The binder covers a largely helical face of a DUF7344 domain-containing protein from Natrialbaceae, where hydrophobic patches lie among acidic side chains. The binder is an antibody Fv, made of VH and VL chains. All structures and outcomes here come from computational prediction, so real binding may differ.

Target sequence: MSNVPSESSKNGSDTVDTALEALSHVHRFQLLQSLCEEDPQEAVIASVTDSVERGRDVKSVQIELYHLHLPKLEEAGFIEWEREHDQVSKGPNFDTIEKLLERLSEGRNRELLFN

Starting design: VH: EVQLLESGGGLVQPGGSLRLSCAASGFDIRKSRGMWVRQAPGKGLEWVSGISAFSFRIVYADSVKGRFTISRDNSKNTLYLQMNSLRAEDTAVYYCAYLKKDEKTGLYFWIWGQGTMVTVSS VL: DIQMTQSPSTLSASVGDRVTITCRASQSIYSLLAWYQQKPGKAPKLLIYKASNLLSGVPSRFSGSGSGTEFTLTISSLQPDDFATYYCQQMGLASTFGQGTKVEIK

In silico complex, binder last:
Amino acid sequence: MSNVPSESSKNGSDTVDTALEALSHVHRFQLLQSLCEEDPQEAVIASVTDSVERGRDVKSVQIELYHLHLPKLEEAGFIEWEREHDQVSKGPNFDTIEKLLERLSEGRNRELLFN
Amino acid sequence: EVQLLESGGGLVQPGGSLRLSCAASGFDIRKSRGMWVRQAPGKGLEWVSGISAFSFRIVYADSVKGRFTISRDNSKNTLYLQMNSLRAEDTAVYYCAYLKKDEKTGLYFWIWGQGTMVTVSS
Amino acid sequence: DIQMTQSPSTLSASVGDRVTITCRASQSIYSLLAWYQQKPGKAPKLLIYKASNLLSGVPSRFSGSGSGTEFTLTISSLQPDDFATYYCQQMGLASTFGQGTKVEIK
Repeated sequence: MSNVPSESSKNGSDTVDTALEALSHVHRFQLLQSLCEEDPQEAVIASVTDSVERGRDVKSVQIELYHLHLPKLEEAGFIEWEREHDQVSKGPNFDTIEKLLERLSEGRNRELLFN
Repeated sequence: EVQLLESGGGLVQPGGSLRLSCAASGFDIRKSRGMWVRQAPGKGLEWVSGISAFSFRIVYADSVKGRFTISRDNSKNTLYLQMNSLRAEDTAVYYCAYLKKDEKTGLYFWIWGQGTMVTVSS
Repeated sequence: DIQMTQSPSTLSASVGDRVTITCRASQSIYSLLAWYQQKPGKAPKLLIYKASNLLSGVPSRFSGSGSGTEFTLTISSLQPDDFATYYCQQMGLASTFGQGTKVEIK
């Protein structure tokens, strides 16, 4: 007898928790927020805009992006990553990301997330 | 039709304050990247301030840091620039601009307002 | 802030000429560069974004190229409507502009 949860167990609560975890890292937050501005984008471009302005090491950001963040976001369905052209676009679960960003932007919490 | 309309410019003395408004119609500014750009008479374009989608990132030119504040009121679909401690060198036409998707082509382009004149003079 | 340097500052040309304007960034901006056209009394008009992407409604005689620190705007055959001032801009949130290139009738 299978104990695998049905797809209904991945309701809005589970997706919200996963989206909050996705948004908890500054580079994932910046990528996801940038997709709200422009979709699709080259992954490298989406990742470096803020790092250039903050003077951060772009190489280390890119290493983390490709090895950790893009696979994590793709697995959660928040992005679609086309590897041949290194293009990222909004995934099937991206609407949850947009709703959370909108809610976070309505209050002081946005300042806590980015400083 | 998509439009940006700046207002709030005028004549002000050094040390004074003004608030510029950029009212958007025909699209929702909440999810769009925006900026303020100024142009002193006879001079080139100078970027002043930028704001990301949902206002999570806000940046200023060094020349205006601590004096100018960019903000967004989503309920009025309006971007603001609060300018304090104004100086003669702040005299310029101030433009707002937003990055918007062309629905026909899927490509993104900047739309600009017409500008509002700020004159800082004794 | 990243400095953007355009050359030339002024360019005299005739209708039909091929015009080339160069923009250099003080550090790599990858492909994050936009080109604008501005006529007196008007707001700037975006021509090209991300170095080479021509905006809808912009004539195909305009093209952009480059990446990293050096970028070029080309007008393949100058038309009367193209006499204007052109600006490059790095496309980060801190969106600094070049000083401009005025294209004048010869």

Numbering is sequential along each chain and follows no antibody scheme. Binder residues are marked VH or VL, and all others belong to the target.

## Candidate 1: VH R33N and VL L32I

The predicted verdict on VH R33N with VL L32I is strongly destabilizing for binding. In the starting design, VH Arg33 in CDR-H1 forms a salt bridge with Glu37, and VL Leu32 in CDR-L1 rests against Ile45. The candidate cannot be placed reliably on the target. Losing the positive charge is a plausible cause, although the two changes cannot be separated.

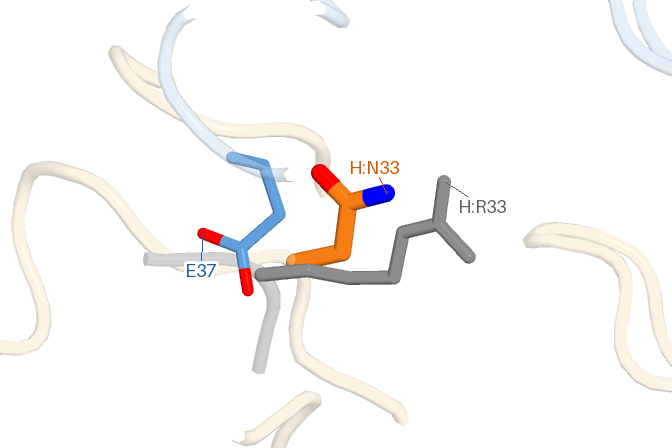
VH R33N beside target Glu37, with the old side chain gray, the new one orange and the target blue. In every panel, a dashed line is a polar contact in that particular model; the description keeps to bonds found in a majority of the models.

## Candidate 2: VH S52N and A53H

In the model, VH S52N with A53H appears highly detrimental to binding. In CDR-H2, VH Asn52 forms a hydrogen bond to Gln33, which serine only brushes. VH His53 keeps alanine's contacts with Glu37 and reaches Cys36, but loses the backbone hydrogen bond to Gln33. These exchanges do not explain so large a setback. The starting design stays.

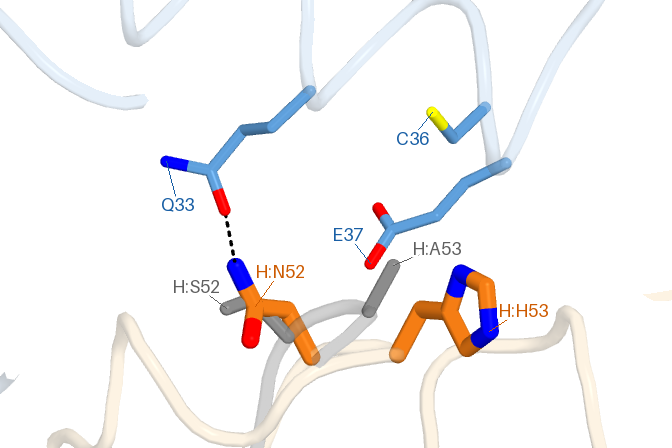
VH S52N and A53H near target Gln33, Cys36 and Glu37.

## Candidate 3: VL Y30V and G92N

On this prediction, VL Y30V with G92N would make binding stronger. VL Tyr30 lies against Val48 and Val58, whereas the smaller valine meets Ile45 and Val48, a plausible match of aliphatic surfaces. In CDR-L3, VL Asn92 forms a hydrogen bond to Thr49, which glycine hardly reaches. Either change may outweigh the contacts lost elsewhere, including the salt bridge from VH Arg57 to Asp50. Both are carried forward.

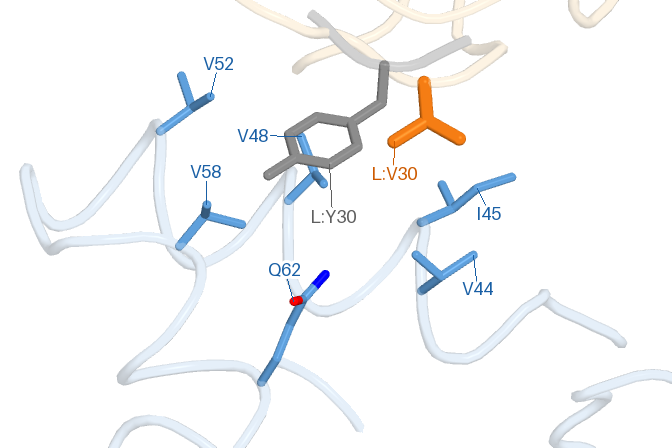
VL Y30V among target residues including Ile45, Val48 and Val58.

## Candidate 4: VH F56Y and R57G

Relative to the best design so far, VH F56Y with R57G gives a poorer predicted binder. VH Tyr56 keeps most of phenylalanine's packing and adds hydrogen bonds, but leaves Leu104. Glycine gives up everything VH Arg57 supplies: contact with Gln30, a hydrogen bond to Gln33 and a salt bridge with Glu53. That loss may mask any benefit from tyrosine. Neither change is kept.

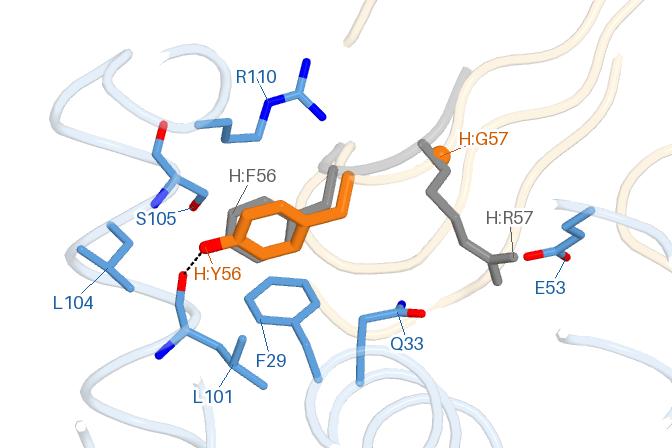
VH F56Y and R57G with target Phe29, Gln33, Glu53, Leu101 and their neighbours.

## Candidate 5: VH F54A and VL V30T

For VH F54A with VL V30T, the computed verdict is a large loss of binding. VH Phe54 normally nestles against Cys36, Leu101, Glu102 and Ser105, while VL Val30 covers Ile45 and Val48. No dependable binding arrangement emerges for the candidate. Removing a ring at one patch while adding polarity at the other probably sacrifices hydrophobic burial.

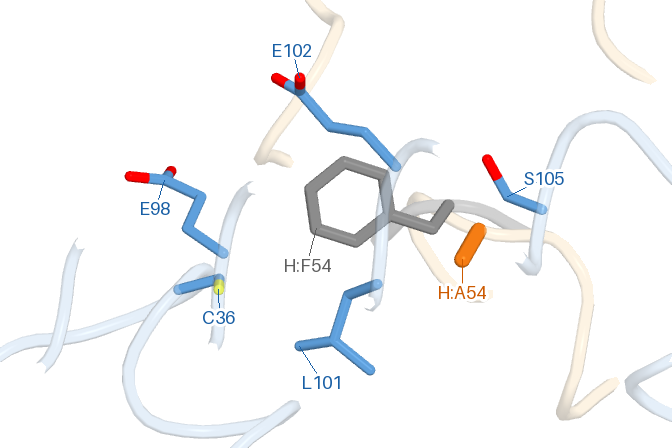
VH F54A, laid onto the earlier design's pose, near target Cys36, Leu101, Glu102 and Ser105.

## Candidate 6: VH F54L and F56N

VH F54L with F56N appears very harmful to predicted binding. VH Leu54 still touches Leu101 and Glu102 but no longer Cys36. VH Asn56 offers a hydrogen bond to Gln33 in place of broad packing against Phe29, Leu101, Leu104, Ser105 and Arg110. The salt bridge from VH Arg30 to Glu102 also disappears. The smaller side chains seem unable to cover this patch as the rings do.

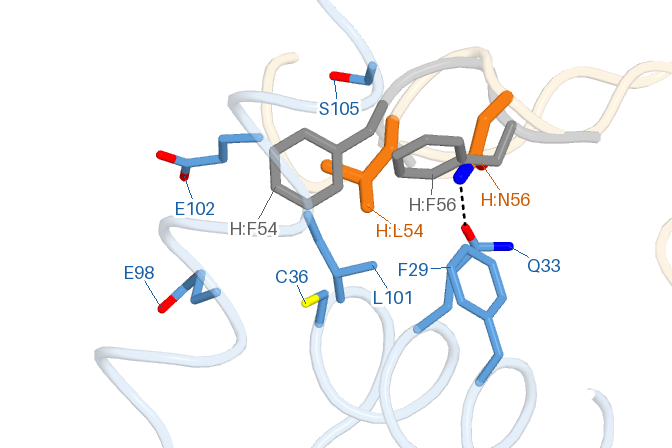
VH F54L and F56N facing target Phe29, Gln33, Cys36, Leu101 and nearby residues.

## Candidate 7: VH K31Y and R33H

On this prediction, VH K31Y with R33H would make binding much weaker. VH Lys31 and VH Arg33 pair with Glu98 and Glu37, respectively. The candidate's placement is too uncertain to assign new contacts, but tyrosine and mostly neutral histidine are unlikely to replace those salt bridges.

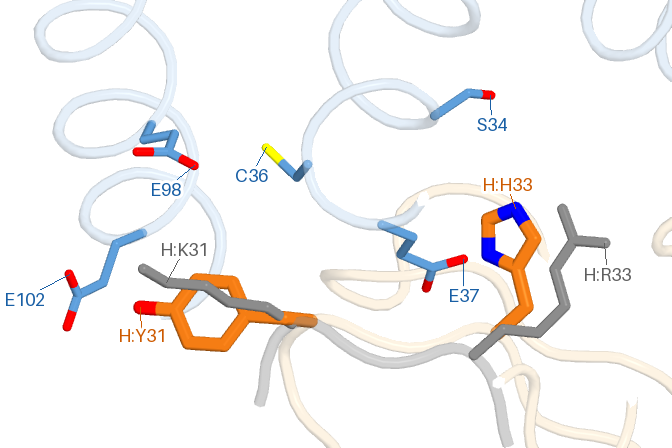
VH K31Y and R33H near target residues including Glu37, Glu98 and Glu102.

## Candidate 8: VH R33K and VL V30D

Compared with the best design so far, VH R33K with VL V30D is expected to bind less well. VH Lys33 touches Glu37 without forming arginine's salt bridge, which suggests that reach and geometry matter as well as charge. VL Asp30 keeps Val48 but loses Ile45, and puts a charge beside hydrophobic side chains. The hydrogen bond from VL Asn92 to Thr49 goes too.

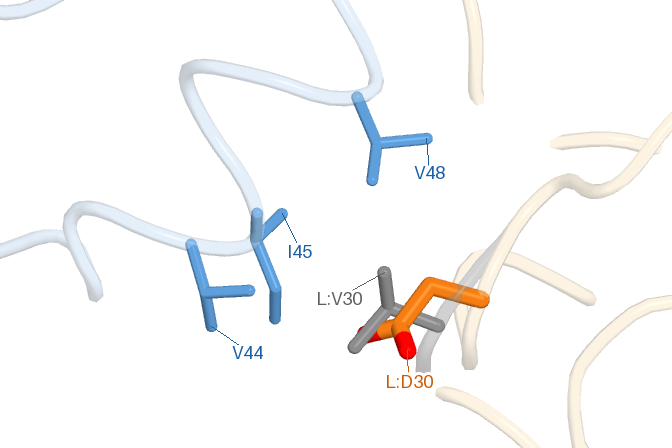
VL V30D beside target Val44, Ile45 and Val48.

## Candidate 9: VH A53P and F56L

The modelled verdict on VH A53P with F56L is severely destabilizing for binding. VH Pro53 stays against Glu37 but loses alanine's backbone hydrogen bond, consistent with proline's lack of an amide hydrogen. VH Leu56 retains phenylalanine's partners and adds Gln33. The missing bond, a constrained loop or a looser fit without the ring could each contribute.

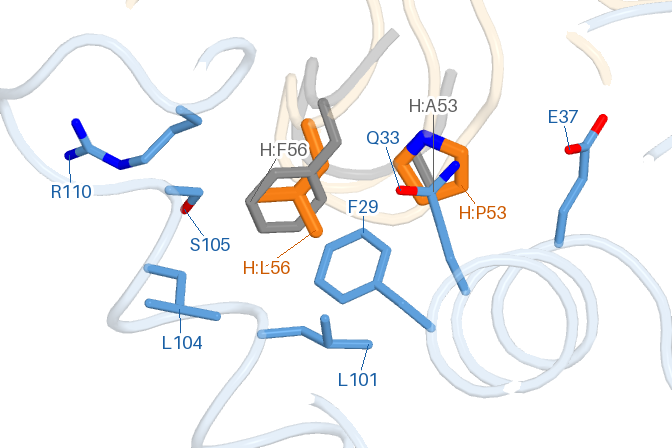
VH A53P and F56L with target Phe29, Gln33, Glu37, Leu101 and their neighbours.

## Candidate 10: VL S31R and M91Y

VL S31R with M91Y appears beneficial to binding in the model. Where serine only grazes Ile45, VL Arg31 extends from CDR-L1 to form a salt bridge with Glu42. VL position 91 makes no consistent target contact as either methionine or tyrosine. The new charge pair is the visible explanation, although an indirect effect of tyrosine remains possible. Both changes are carried forward.

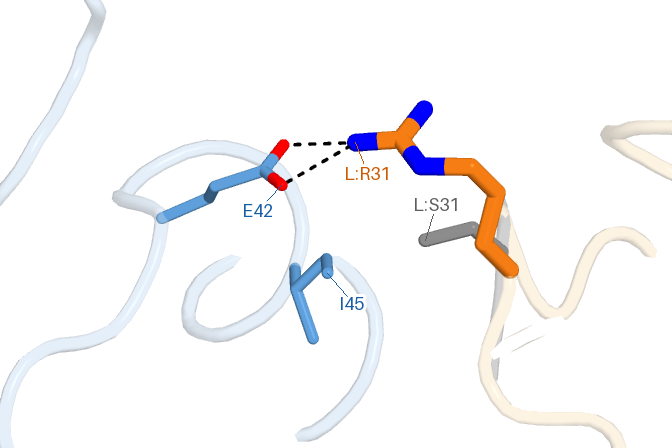
VL S31R near target Glu42 and Ile45.

## Candidate 11: VH S55R, K101Y and Y108H

As predicted here, VH S55R, K101Y and Y108H would greatly weaken binding. Beforehand, VH Tyr108 in CDR-H3 lies against Glu37 and Glu38 and hydrogen-bonds to the backbone of Asp39. VH Ser55 and VH Lys101 merely skim target Arg108 and Asp39, respectively. The candidate yields no trustworthy complex, so loss of the tyrosine contacts and repulsion between arginines are only possibilities.

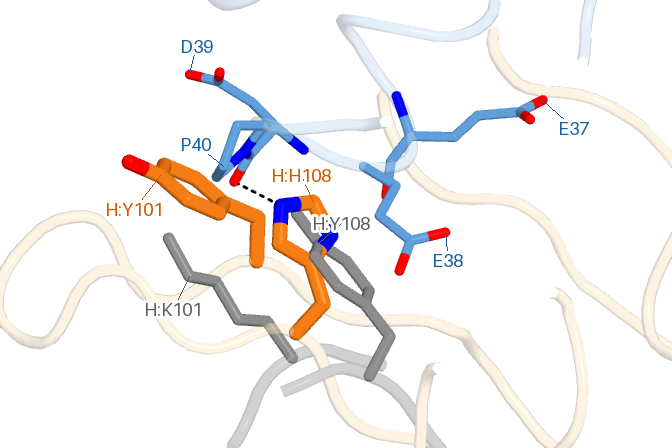
VH K101Y and Y108H beside target Glu37, Glu38, Asp39 and Pro40.

## Candidate 12: VH S52E, VH A53R and VL R31M

Against the best design so far, VH S52E and A53R with VL R31M make a far poorer predicted binder. VH Arg53 gains salt bridges to Glu98 and Glu102, but VH Lys31 and VH Arg30 lose theirs to the same residues. VH Glu52 replaces a lightly touching serine with a negative charge close to Glu37, and VL Met31 contacts Glu42 without a salt bridge. The overall charge balance probably suffers.

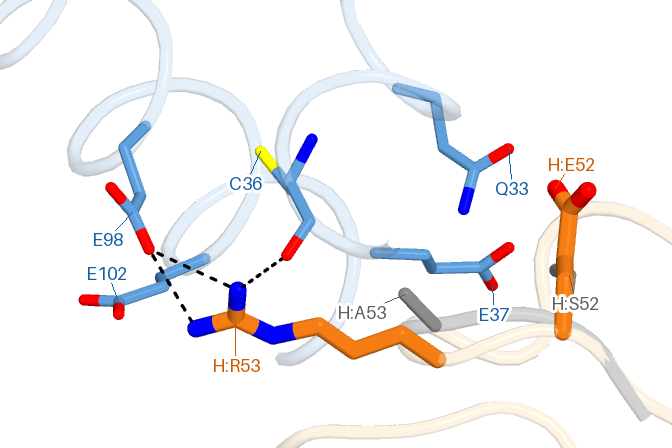
VH S52E and A53R near target Gln33, Cys36, Glu37, Glu98 and Glu102.

## Candidate 13: VH S52R and Y108L

For VH S52R with Y108L, the predicted verdict is destabilizing for binding. Unlike serine, VH Arg52 forms salt bridges to Glu37 and Glu53, but VH Arg33 loses its own to Glu37. VH Leu108 still touches Glu38 but lacks tyrosine's hydrogen bond to Asp39, and VL Tyr49 loses its bond to Glu38. The gains apparently fail to cover the losses, and neither change is kept.

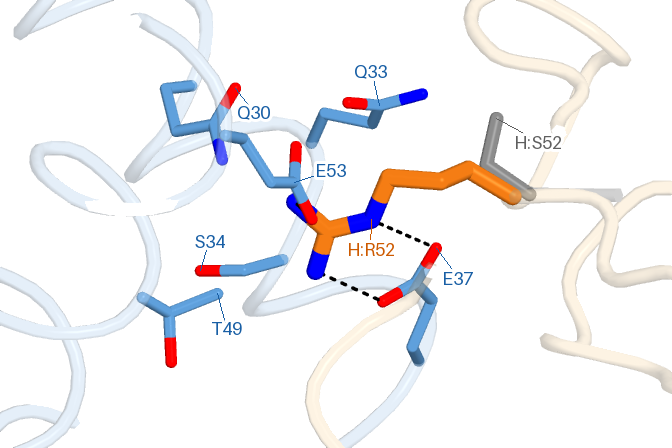
VH S52R among target residues including Gln33, Glu37 and Glu53.

## Candidate 14: VH S55D, VL L32V and VL Y49G

VH S55D with VL L32V and Y49G appears favorable for predicted binding. VH Asp55 gains a backbone hydrogen bond to Arg110, and its charge may suit the neighbourhood of target Arg108 and Arg110. VL Val32 only brushes Ile45, against which leucine packs, and VL Gly49 in the framework drops tyrosine's hydrogen bond to Glu38. The contacts thus explain the gain only partly. All three changes are kept.

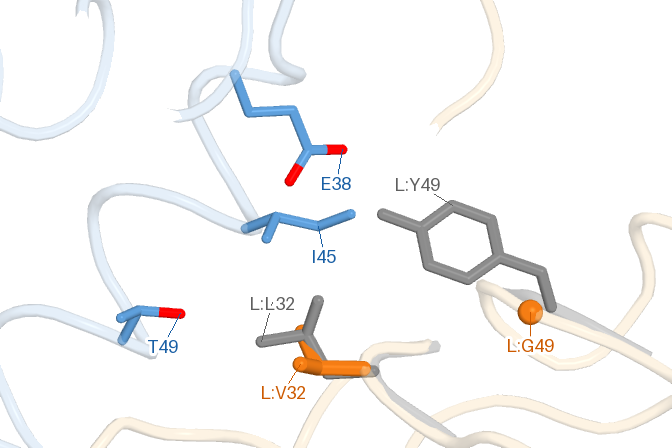
VL L32V and Y49G near target Glu38, Ile45 and Thr49.

## What the target wants

Candidate 14 is the best design overall and is predicted to bind far better than the start. It carries VH S55D and VL Y30V, S31R, L32V, Y49G, M91Y and G92N.

Final design: VH: EVQLLESGGGLVQPGGSLRLSCAASGFDIRKSRGMWVRQAPGKGLEWVSGISAFDFRIVYADSVKGRFTISRDNSKNTLYLQMNSLRAEDTAVYYCAYLKKDEKTGLYFWIWGQGTMVTVSS VL: DIQMTQSPSTLSASVGDRVTITCRASQSIVRVLAWYQQKPGKAPKLLIGKASNLLSGVPSRFSGSGSGTEFTLTISSLQPDDFATYYCQQYNLASTFGQGTKVEIK

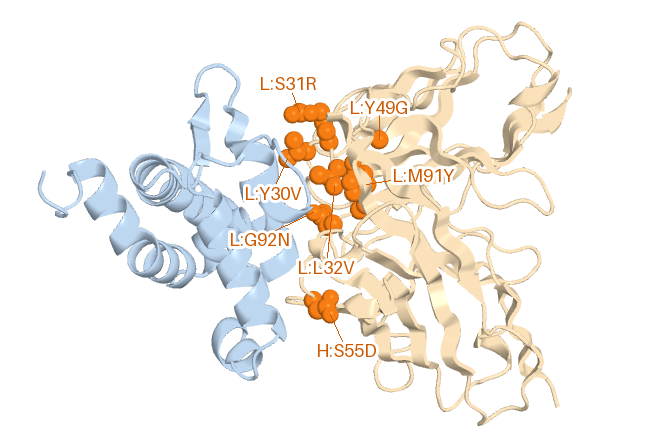
The whole final complex, with the target pale blue, the binder pale orange and side chains that differ from the start as orange spheres.

Because the changes come in groups, preferences at single positions are inferences. The predictions favor phenylalanines at VH 54 and 56 over the patch around Phe29, Cys36 and Leu101, and a compact hydrophobic residue at VL 30 against Ile45 and Val48. They favor positive partners for the glutamates: VH Lys31 for Glu98, VH Arg33 for Glu37, VH Arg57 for Glu53, VL Arg31 for Glu42 and VL Lys50 for Glu38. Hydrogen bonds from VH Ala53, VH Asp55, VH Tyr108 and VL Asn92 add to this core.

The same predictions argue against enlarging VH 52 or 53, putting proline at VH 53, removing the VH contact rings or making VL 30 polar. They also disfavor new salt bridges that come at the cost of existing ones.